Fitting a minibinder to a KWG repeat protein

The surface this binder covers is a mostly hydrophobic patch on a KWG repeat protein from Brevibacillus, formed by several beta strands and their neighboring loops. One strand, near the end of the target sequence, offers backbone groups for pairing, and aromatic and aliphatic side chains lie around it. All the structures and outcomes here are computed, and none comes from an experiment.

The target sequence is: MIKPQFDQANKFVNRIAKVMINGKVAYINEKGKVLLKTAYTEAGDFHQGLAWILSNGKVGYIDTKGKLVIKPRFEPDYGMDTSAGDFQSNGLAPALLNGKWGFINKKGVWVIKPQFAWVRSISPAGFAVVGVQ

The starting minibinder, 67 residues long, is: SKTIDFDPDNLTPAEAERVSRFRERAVEELAAEAGDRPSLIVTKVEPAPGGLARLELTLVPIAALAQ

Folding the sequences together gives this model.
Amino acid sequence: MIKPQFDQANKFVNRIAKVMINGKVAYINEKGKVLLKTAYTEAGDFHQGLAWILSNGKVGYIDTKGKLVIKPRFEPDYGMDTSAGDFQSNGLAPALLNGKWGFINKKGVWVIKPQFAWVRSISPAGFAVVGVQ
Amino acid sequence: SKTIDFDPDNLTPAEAERVSRFRERAVEELAAEAGDRPSLIVTKVEPAPGGLARLELTLVPIAALAQ
Repeated sequence: MIKPQFDQANKFVNRIAKVMINGKVAYINEKGKVLLKTAYTEAGDFHQGLAWILSNGKVGYIDTKGKLVIKPRFEPDYGMDTSAGDFQSNGLAPALLNGKWGFINKKGVWVIKPQFAWVRSISPAGFAVVGVQ
Repeated sequence: SKTIDFDPDNLTPAEAERVSRFRERAVEELAAEAGDRPSLIVTKVEPAPGGLARLELTLVPIAALAQ
């Protein structure tokens, strides 16, 4: 039975796939080699060299070596769009604080302070659509 | 900006599709207008004449929002 190819079509992002090993997030290459094991139970795919992680109810970011680059301090998004915290090609990521969305750089510094009620990632083109109310 | 008016109290499947198609086209047009310039598409729903609602999409350069 040939099954792995059909399940992998949209799991690789920038040639790295997120998988679960013993209930923890890990990352593999296209040949199935484990590139990184983490202690996190929830994390995003790598975008622009960073992936969001959930630790103690807050969102932070790790690099591809698993180093914590942005300390957990943002709120998790309980909505349906799990890509909301991903870094875009412009080097910014949407981040949630005190119920409002803004945009941070790769150092976790606000470029656009929290002010939007919601955010949607639009496409690989890197646009975001945001709502004021 | 791009706008469409719709009846919020009578959002039939056909009306929802009309609004959805407008939103998709508006996003494509605003993205093309932005080119490579880092921008947001800011959406807002507000009251419109005749008891209607107005969906507005506005292209805003990130430089205009950065402080």

The binder lays its second strand along the target, with I41 and T43 making backbone hydrogen bonds to target residues A128, V130 and V132. On that same binder strand, L40 rests among the target's F103, I112, F116 and V130. The binder's first helix covers target residues I122 and F127, and its second helix covers L92 and I112.

Each round edits the template, meaning the best design so far, and is judged against it. Throughout, residues numbered up to 67 are the binder's, and those with higher numbers are the target's.

The first round makes Q67I, and predicted binding stays about the same. The glutamine at the binder's tail only grazes target V111, whereas isoleucine forms a backbone hydrogen bond with it and leans on K113. Chain ends tend to be mobile, which may be why these additions count for little. The edit is not kept.

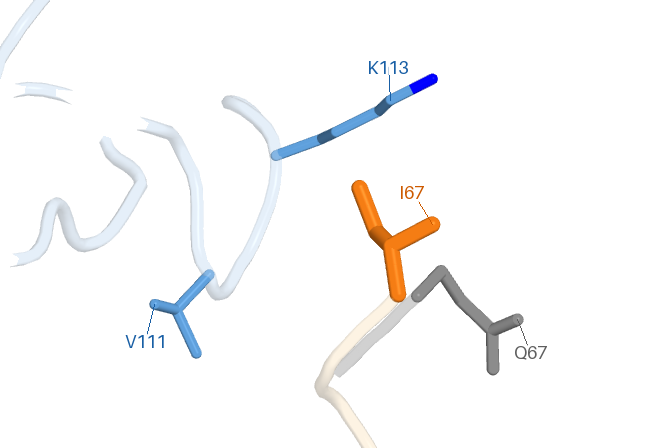
Q67I beside target V111 and K113, with the old side chain in gray, the new one in orange and target residues in blue. These views use one predicted model apiece and draw its polar contacts as dashes; the text follows the consensus of the predictions, so the two can differ.

Round two, I41W, is predicted to weaken binding. I41 sits in the pairing strand, where its backbone bonds to the target's A128 and V130. With tryptophan there, the binder has no reliable placement on the target. A large indole may be hard to accommodate while the two backbones stay close enough to pair.

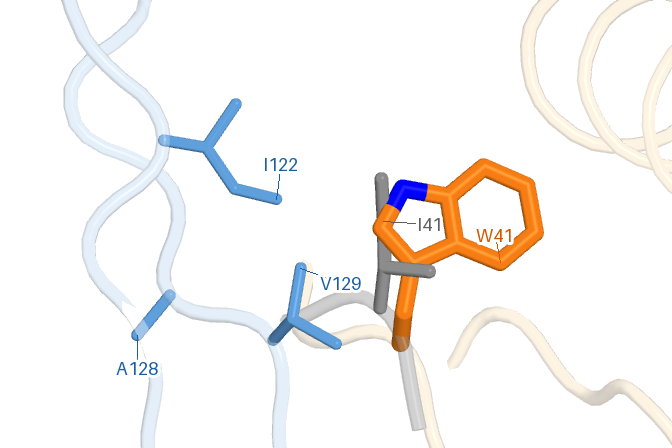
The I41W edit with target I122, A128 and V129.

Next comes V42T, with no real change in predicted binding. Valine at this strand position touches target V130, and threonine touches both V130 and V132. The two side chains have nearly the same branched shape, so the site seems to accept a hydroxyl in place of a methyl. The template keeps valine.

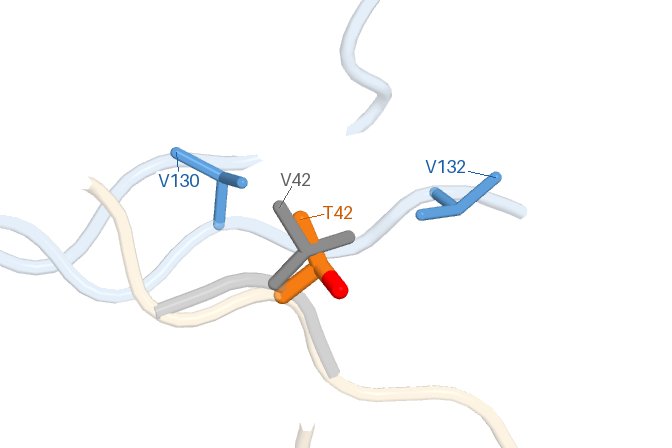
The V42T edit with target V130 and V132.

I41V gives an equally good predicted binder in round four. Valine preserves the backbone bonds to A128 and V130 and lies against the target's F127 and V129, while binder K44 picks up V132. Like isoleucine, it branches at the beta carbon and suits a strand, a likely reason it is tolerated. Isoleucine stays.

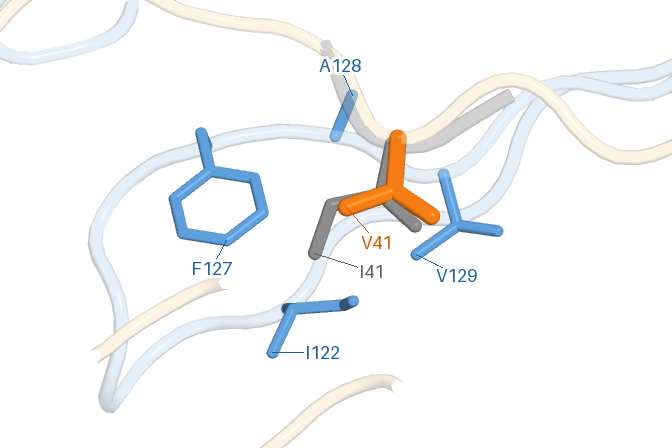
The I41V edit with target I122, F127, A128 and V129.

Round five combines V42I and I62P, and the result is expected to be a weaker binder. In the template, V42 meets target V130, and I62 in the second helix meets L92 and I112. The edited design cannot be positioned with confidence. Proline lacks the amide hydrogen that helical bonding uses, making it a natural suspect, but neither edit is tested alone.

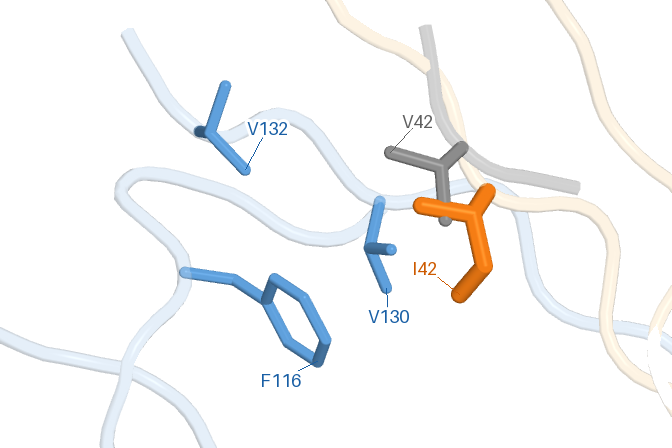
The V42I edit with target F116, V130 and V132.

A34I and L40G together make a poorer predicted binder in round six. A34, in the first helix, had touched target F127, and L40 had filled the space among F103, I112, F116 and V130. How the new design would sit is uncertain. Glycine removes that hydrophobic filling and loosens the strand, though the extra bulk at 34 could also contribute.

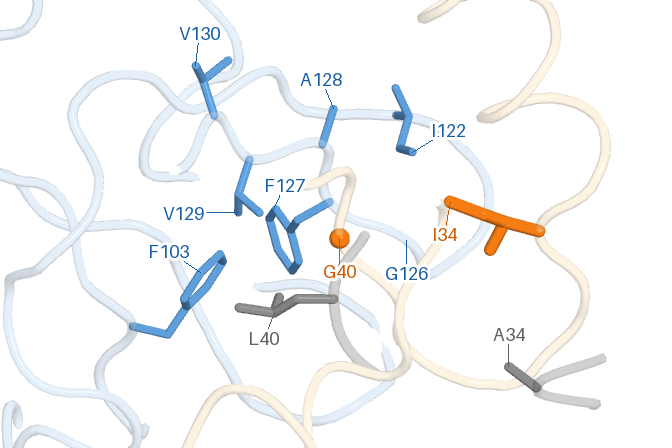
The L40G and A34I edits with target F103, I122 and G126 through V130.

In round seven, S39T with L65Y leaves predicted binding roughly where it was. Serine 39 brushes target F127, and threonine brushes both F127 and A128. In the second helix, tyrosine keeps leucine's contact with I112 and extends to Q115 and F116. Meanwhile F127 gains binder I41 as a partner and loses A34. The wider coverage brings no evident benefit, and neither edit is carried forward.

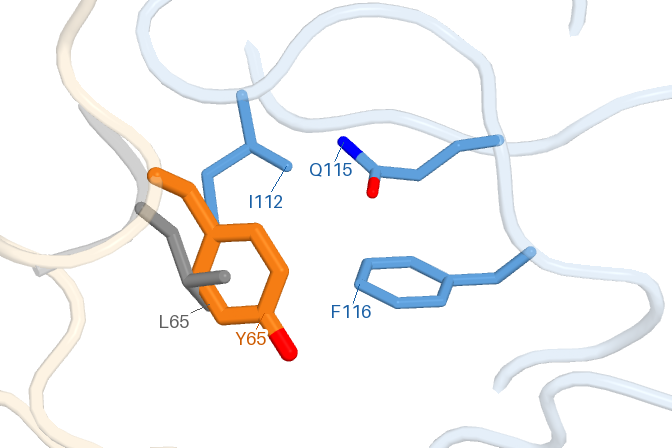
The L65Y edit with target I112, Q115 and F116.

With I62V in round eight, binding is predicted to hold steady. The shorter side chain still reaches the target's L92 and I112, so the missing carbon appears dispensable. Elsewhere, binder Q67 gains a backbone bond to V111, and binder R23 comes near the similarly charged target R120. The template is unchanged.

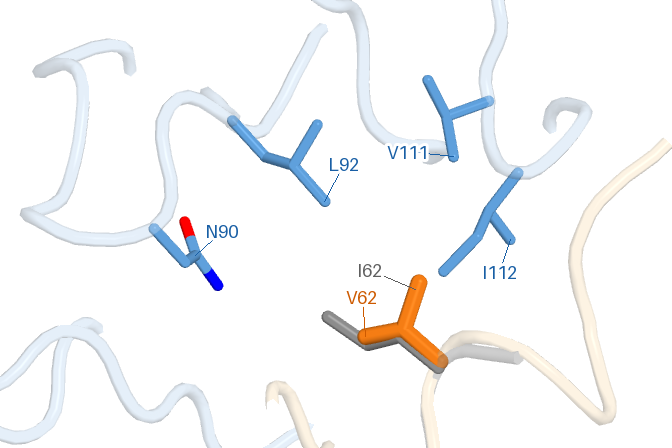
The I62V edit with target N90, L92, V111 and I112.

Round nine tries V42S, which is expected to give a weaker binder. Valine had rested on target V130, and with serine no dependable binding arrangement emerges. Since threonine is tolerated here, the hydroxyl is probably not the trouble. Serine may simply offer too little bulk and too little preference for a strand.

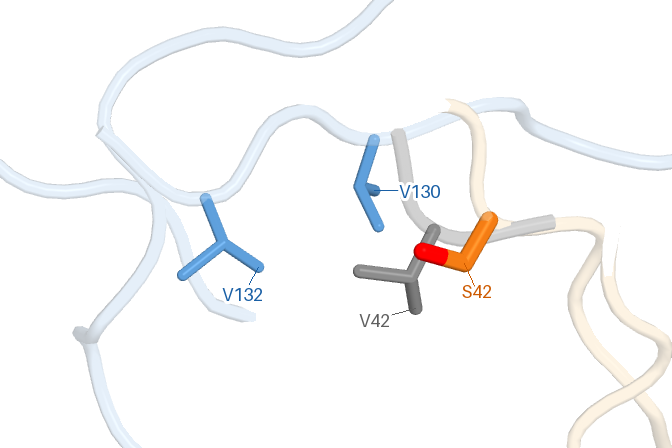
The V42S edit with target V130 and V132.

V42L follows and comes out about level in predicted binding. That result carries some doubt, because the binder's placement is unreliable and there is no telling whether leucine keeps the contact with target V130. It hints that bulk can stand in for beta branching here, but valine remains in the template.

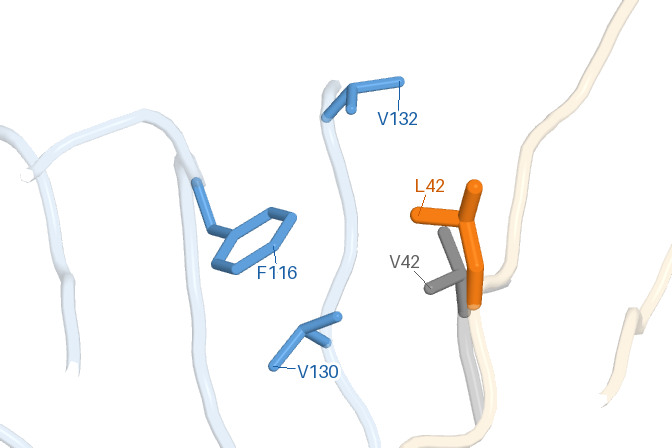
The V42L edit with target F116, V130 and V132.

In round eleven, L40A is predicted to weaken binding. Leucine spans the target's F103, I112, F116 and V130, and alanine leaves the complex without a well-defined arrangement. A lone methyl presumably cannot fill this hydrophobic hollow. This time the edit stands alone, so the loss can be traced to position 40.

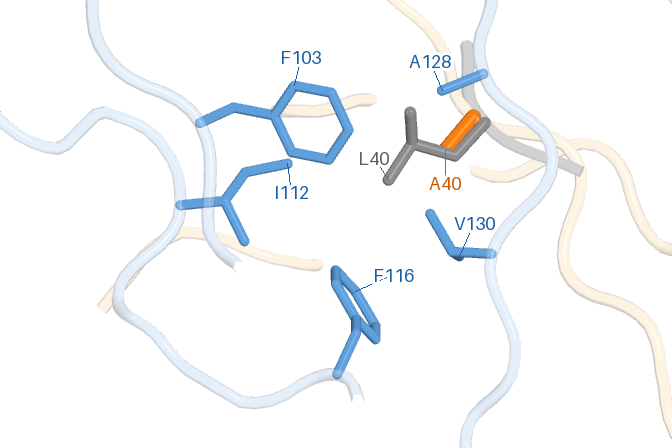
The L40A edit with target F103, I112, F116, A128 and V130.

Round twelve makes L40Y, and the design is expected to be a much stronger binder. Tyrosine retains leucine's contacts with target F103 and I112, trades F116 and V130 for F127 and A128, and hydrogen bonds to Q88 and N90 in a target loop. The likely explanation is that its ring fills the hydrophobic hollow while its hydroxyl finds polar partners at the rim.

The surrounding contacts shift too. Binder I41 takes up F127 as A34 lets go, L65 reaches F116, and A66 meets V111. This design becomes the template.

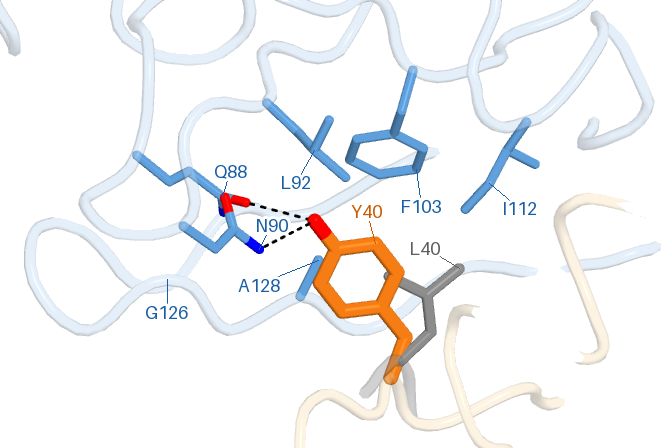
The L40Y edit with target Q88, N90, L92, F103, I112, G126 and A128.

Pairing I41L with I62R in round thirteen yields a far poorer predicted binder. I41 had lain against the target's F127 and V129 while pairing with A128 and V130, and I62 had touched L92. No trustworthy placement survives. Leucine gives up beta branching in the strand, and arginine brings a charge to a hydrophobic contact. Either or both could be responsible.

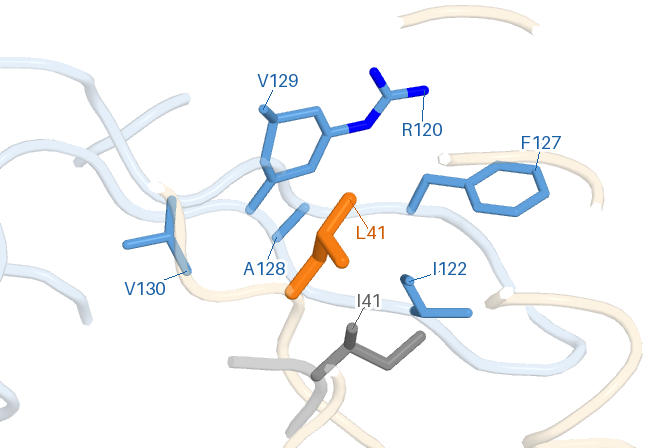
The I41L edit with target R120, I122 and F127 through V130.

Round fourteen, Y40W plus A66I, is predicted to weaken binding sharply. The template has Y40 bonded to target Q88 and N90 and A66 against V111, but the variant's position on the target is unresolved. Tryptophan is aromatic, yet it is wider than tyrosine and lacks the hydroxyl, so it plausibly fits the hollow less well. Crowding from isoleucine in the second helix cannot be excluded.

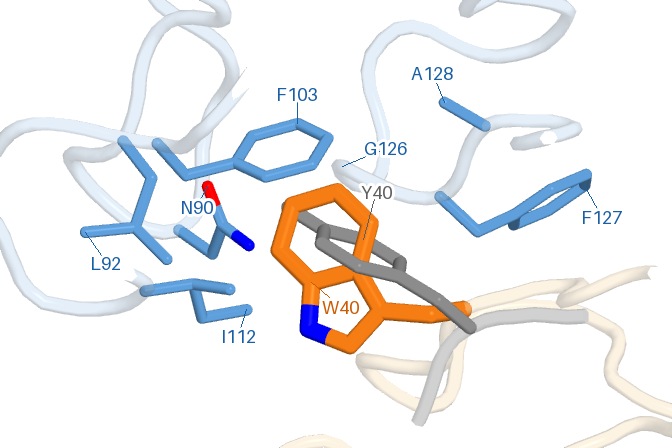
The Y40W edit with target N90, L92, F103, I112 and G126 through A128.

L59M, in round fifteen, makes little difference to predicted binding. This residue on the binder's third strand touches target F127 as either leucine or methionine. Two nonpolar side chains of similar size apparently do the same job, and leucine stays.

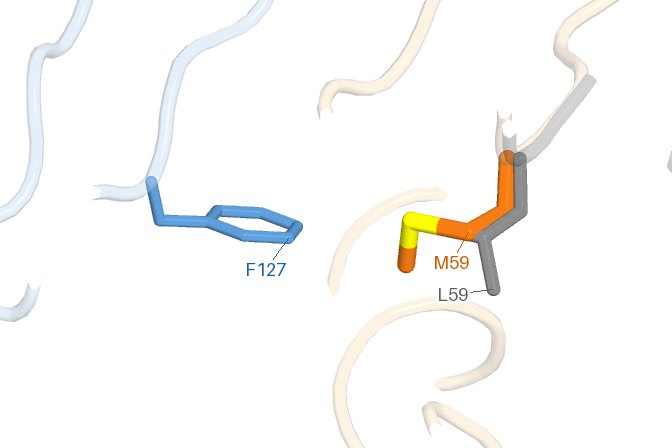
The L59M edit with target F127.

Round sixteen brings A31V and K44R, which together are predicted to strengthen binding. Both positions keep their target partners, F127 for residue 31 in the first helix and V132 for residue 44 in the pairing strand. Binder A34 regains F127, while I41 loses it. Valine may give the helix a snugger fit on that ring, and arginine may cover V132 better, but their contributions cannot be separated. Both enter the template.

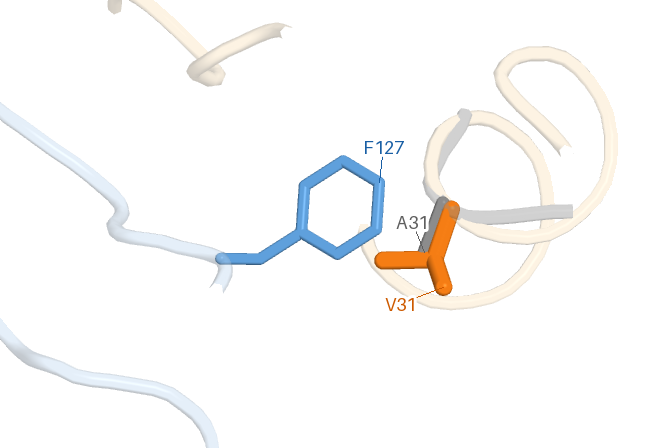
The A31V edit with target F127.

T43Q produces a better predicted binder in round seventeen. Like threonine, glutamine lies against target W118 and keeps the backbone bonds to V130 and V132, although threonine's additional hydrogen bond to the V130 backbone disappears. The longer side chain might sit more comfortably along the indole, but the contacts do not explain the gain. The edit is carried forward.

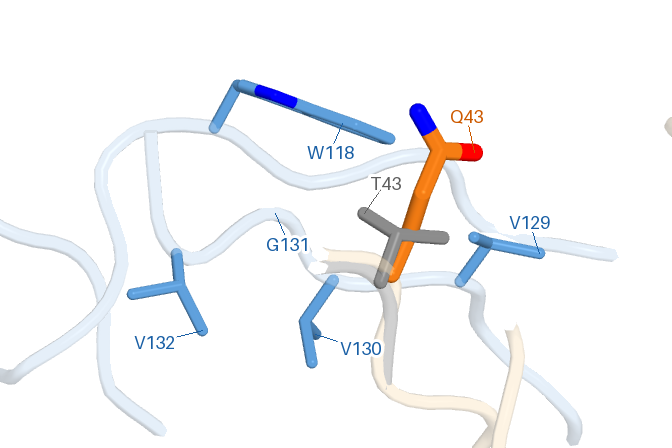
The T43Q edit with target W118 and V129 through V132.

With Y40M and L65H in round eighteen, the design is expected to be a much weaker binder. Y40 had occupied the hollow and L65 had covered target I112, and without them the binder has no convincing placement. Methionine supplies neither a ring nor a hydroxyl for Q88 and N90, and histidine puts a more polar group at a nonpolar contact. The loss belongs to the pair.

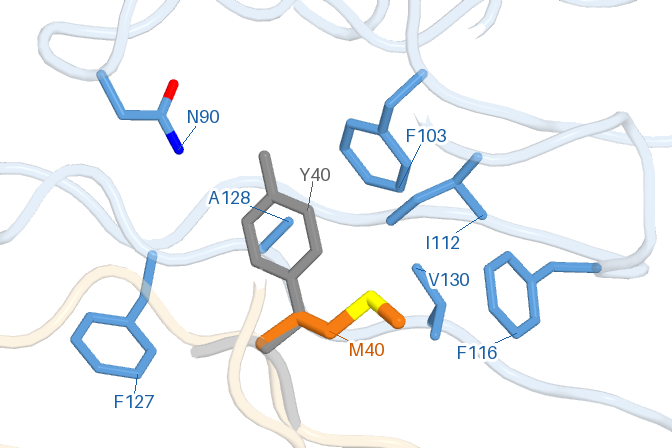
The Y40M edit with target N90, F103, I112, F116, F127, A128 and V130.

Round nineteen tries Y40V alone, which is predicted to weaken binding greatly. Valine touches only target F103. The hydrogen bonds to Q88 and N90 are gone, as are the contacts with I112, F127 and A128. Being hydrophobic and suited to a strand is apparently not enough here without tyrosine's reach, and the template keeps Y40.

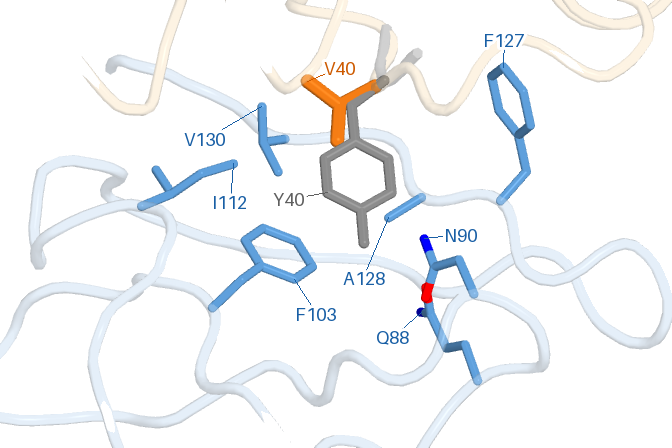
The Y40V edit with target Q88, N90, F103, I112, F127, A128 and V130.

The best design overall is the one from round seventeen, carrying A31V, L40Y, T43Q and K44R. It is a far better predicted binder than the starting design, and its interface is modelled with confidence.

Its sequence is: SKTIDFDPDNLTPAEAERVSRFRERAVEELVAEAGDRPSYIVQRVEPAPGGLARLELTLVPIAALAQ

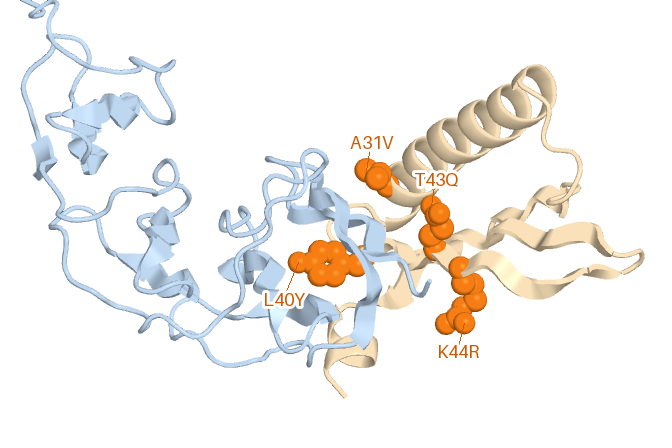
The whole final complex, with the target in pale blue, the binder in pale orange and the side chains that differ from the start as orange spheres.

The predictions favor a binder that pairs a strand with the target's A128, V130 and V132 and places tyrosine at position 40. There the ring meets target F103, I112, F127 and A128, and the hydroxyl can reach Q88 and N90. Along the rest of the strand, they favor isoleucine or valine at 41, valine or threonine at 42, and glutamine at 43 against target W118. Valine at 31 on target F127 and arginine at 44 on V132 are favored as a pair. The flanks seem less particular, accepting leucine or methionine at 59 and isoleucine or valine at 62, and extra contacts near the binder's tail bring no predicted gain.

The clearest things to avoid are small side chains at 40, tryptophan at 41 and serine at 42. Tryptophan or methionine at 40, leucine at 41, and proline or arginine at 62 also deserve caution, though each appears only alongside another edit in a design predicted to bind more weakly.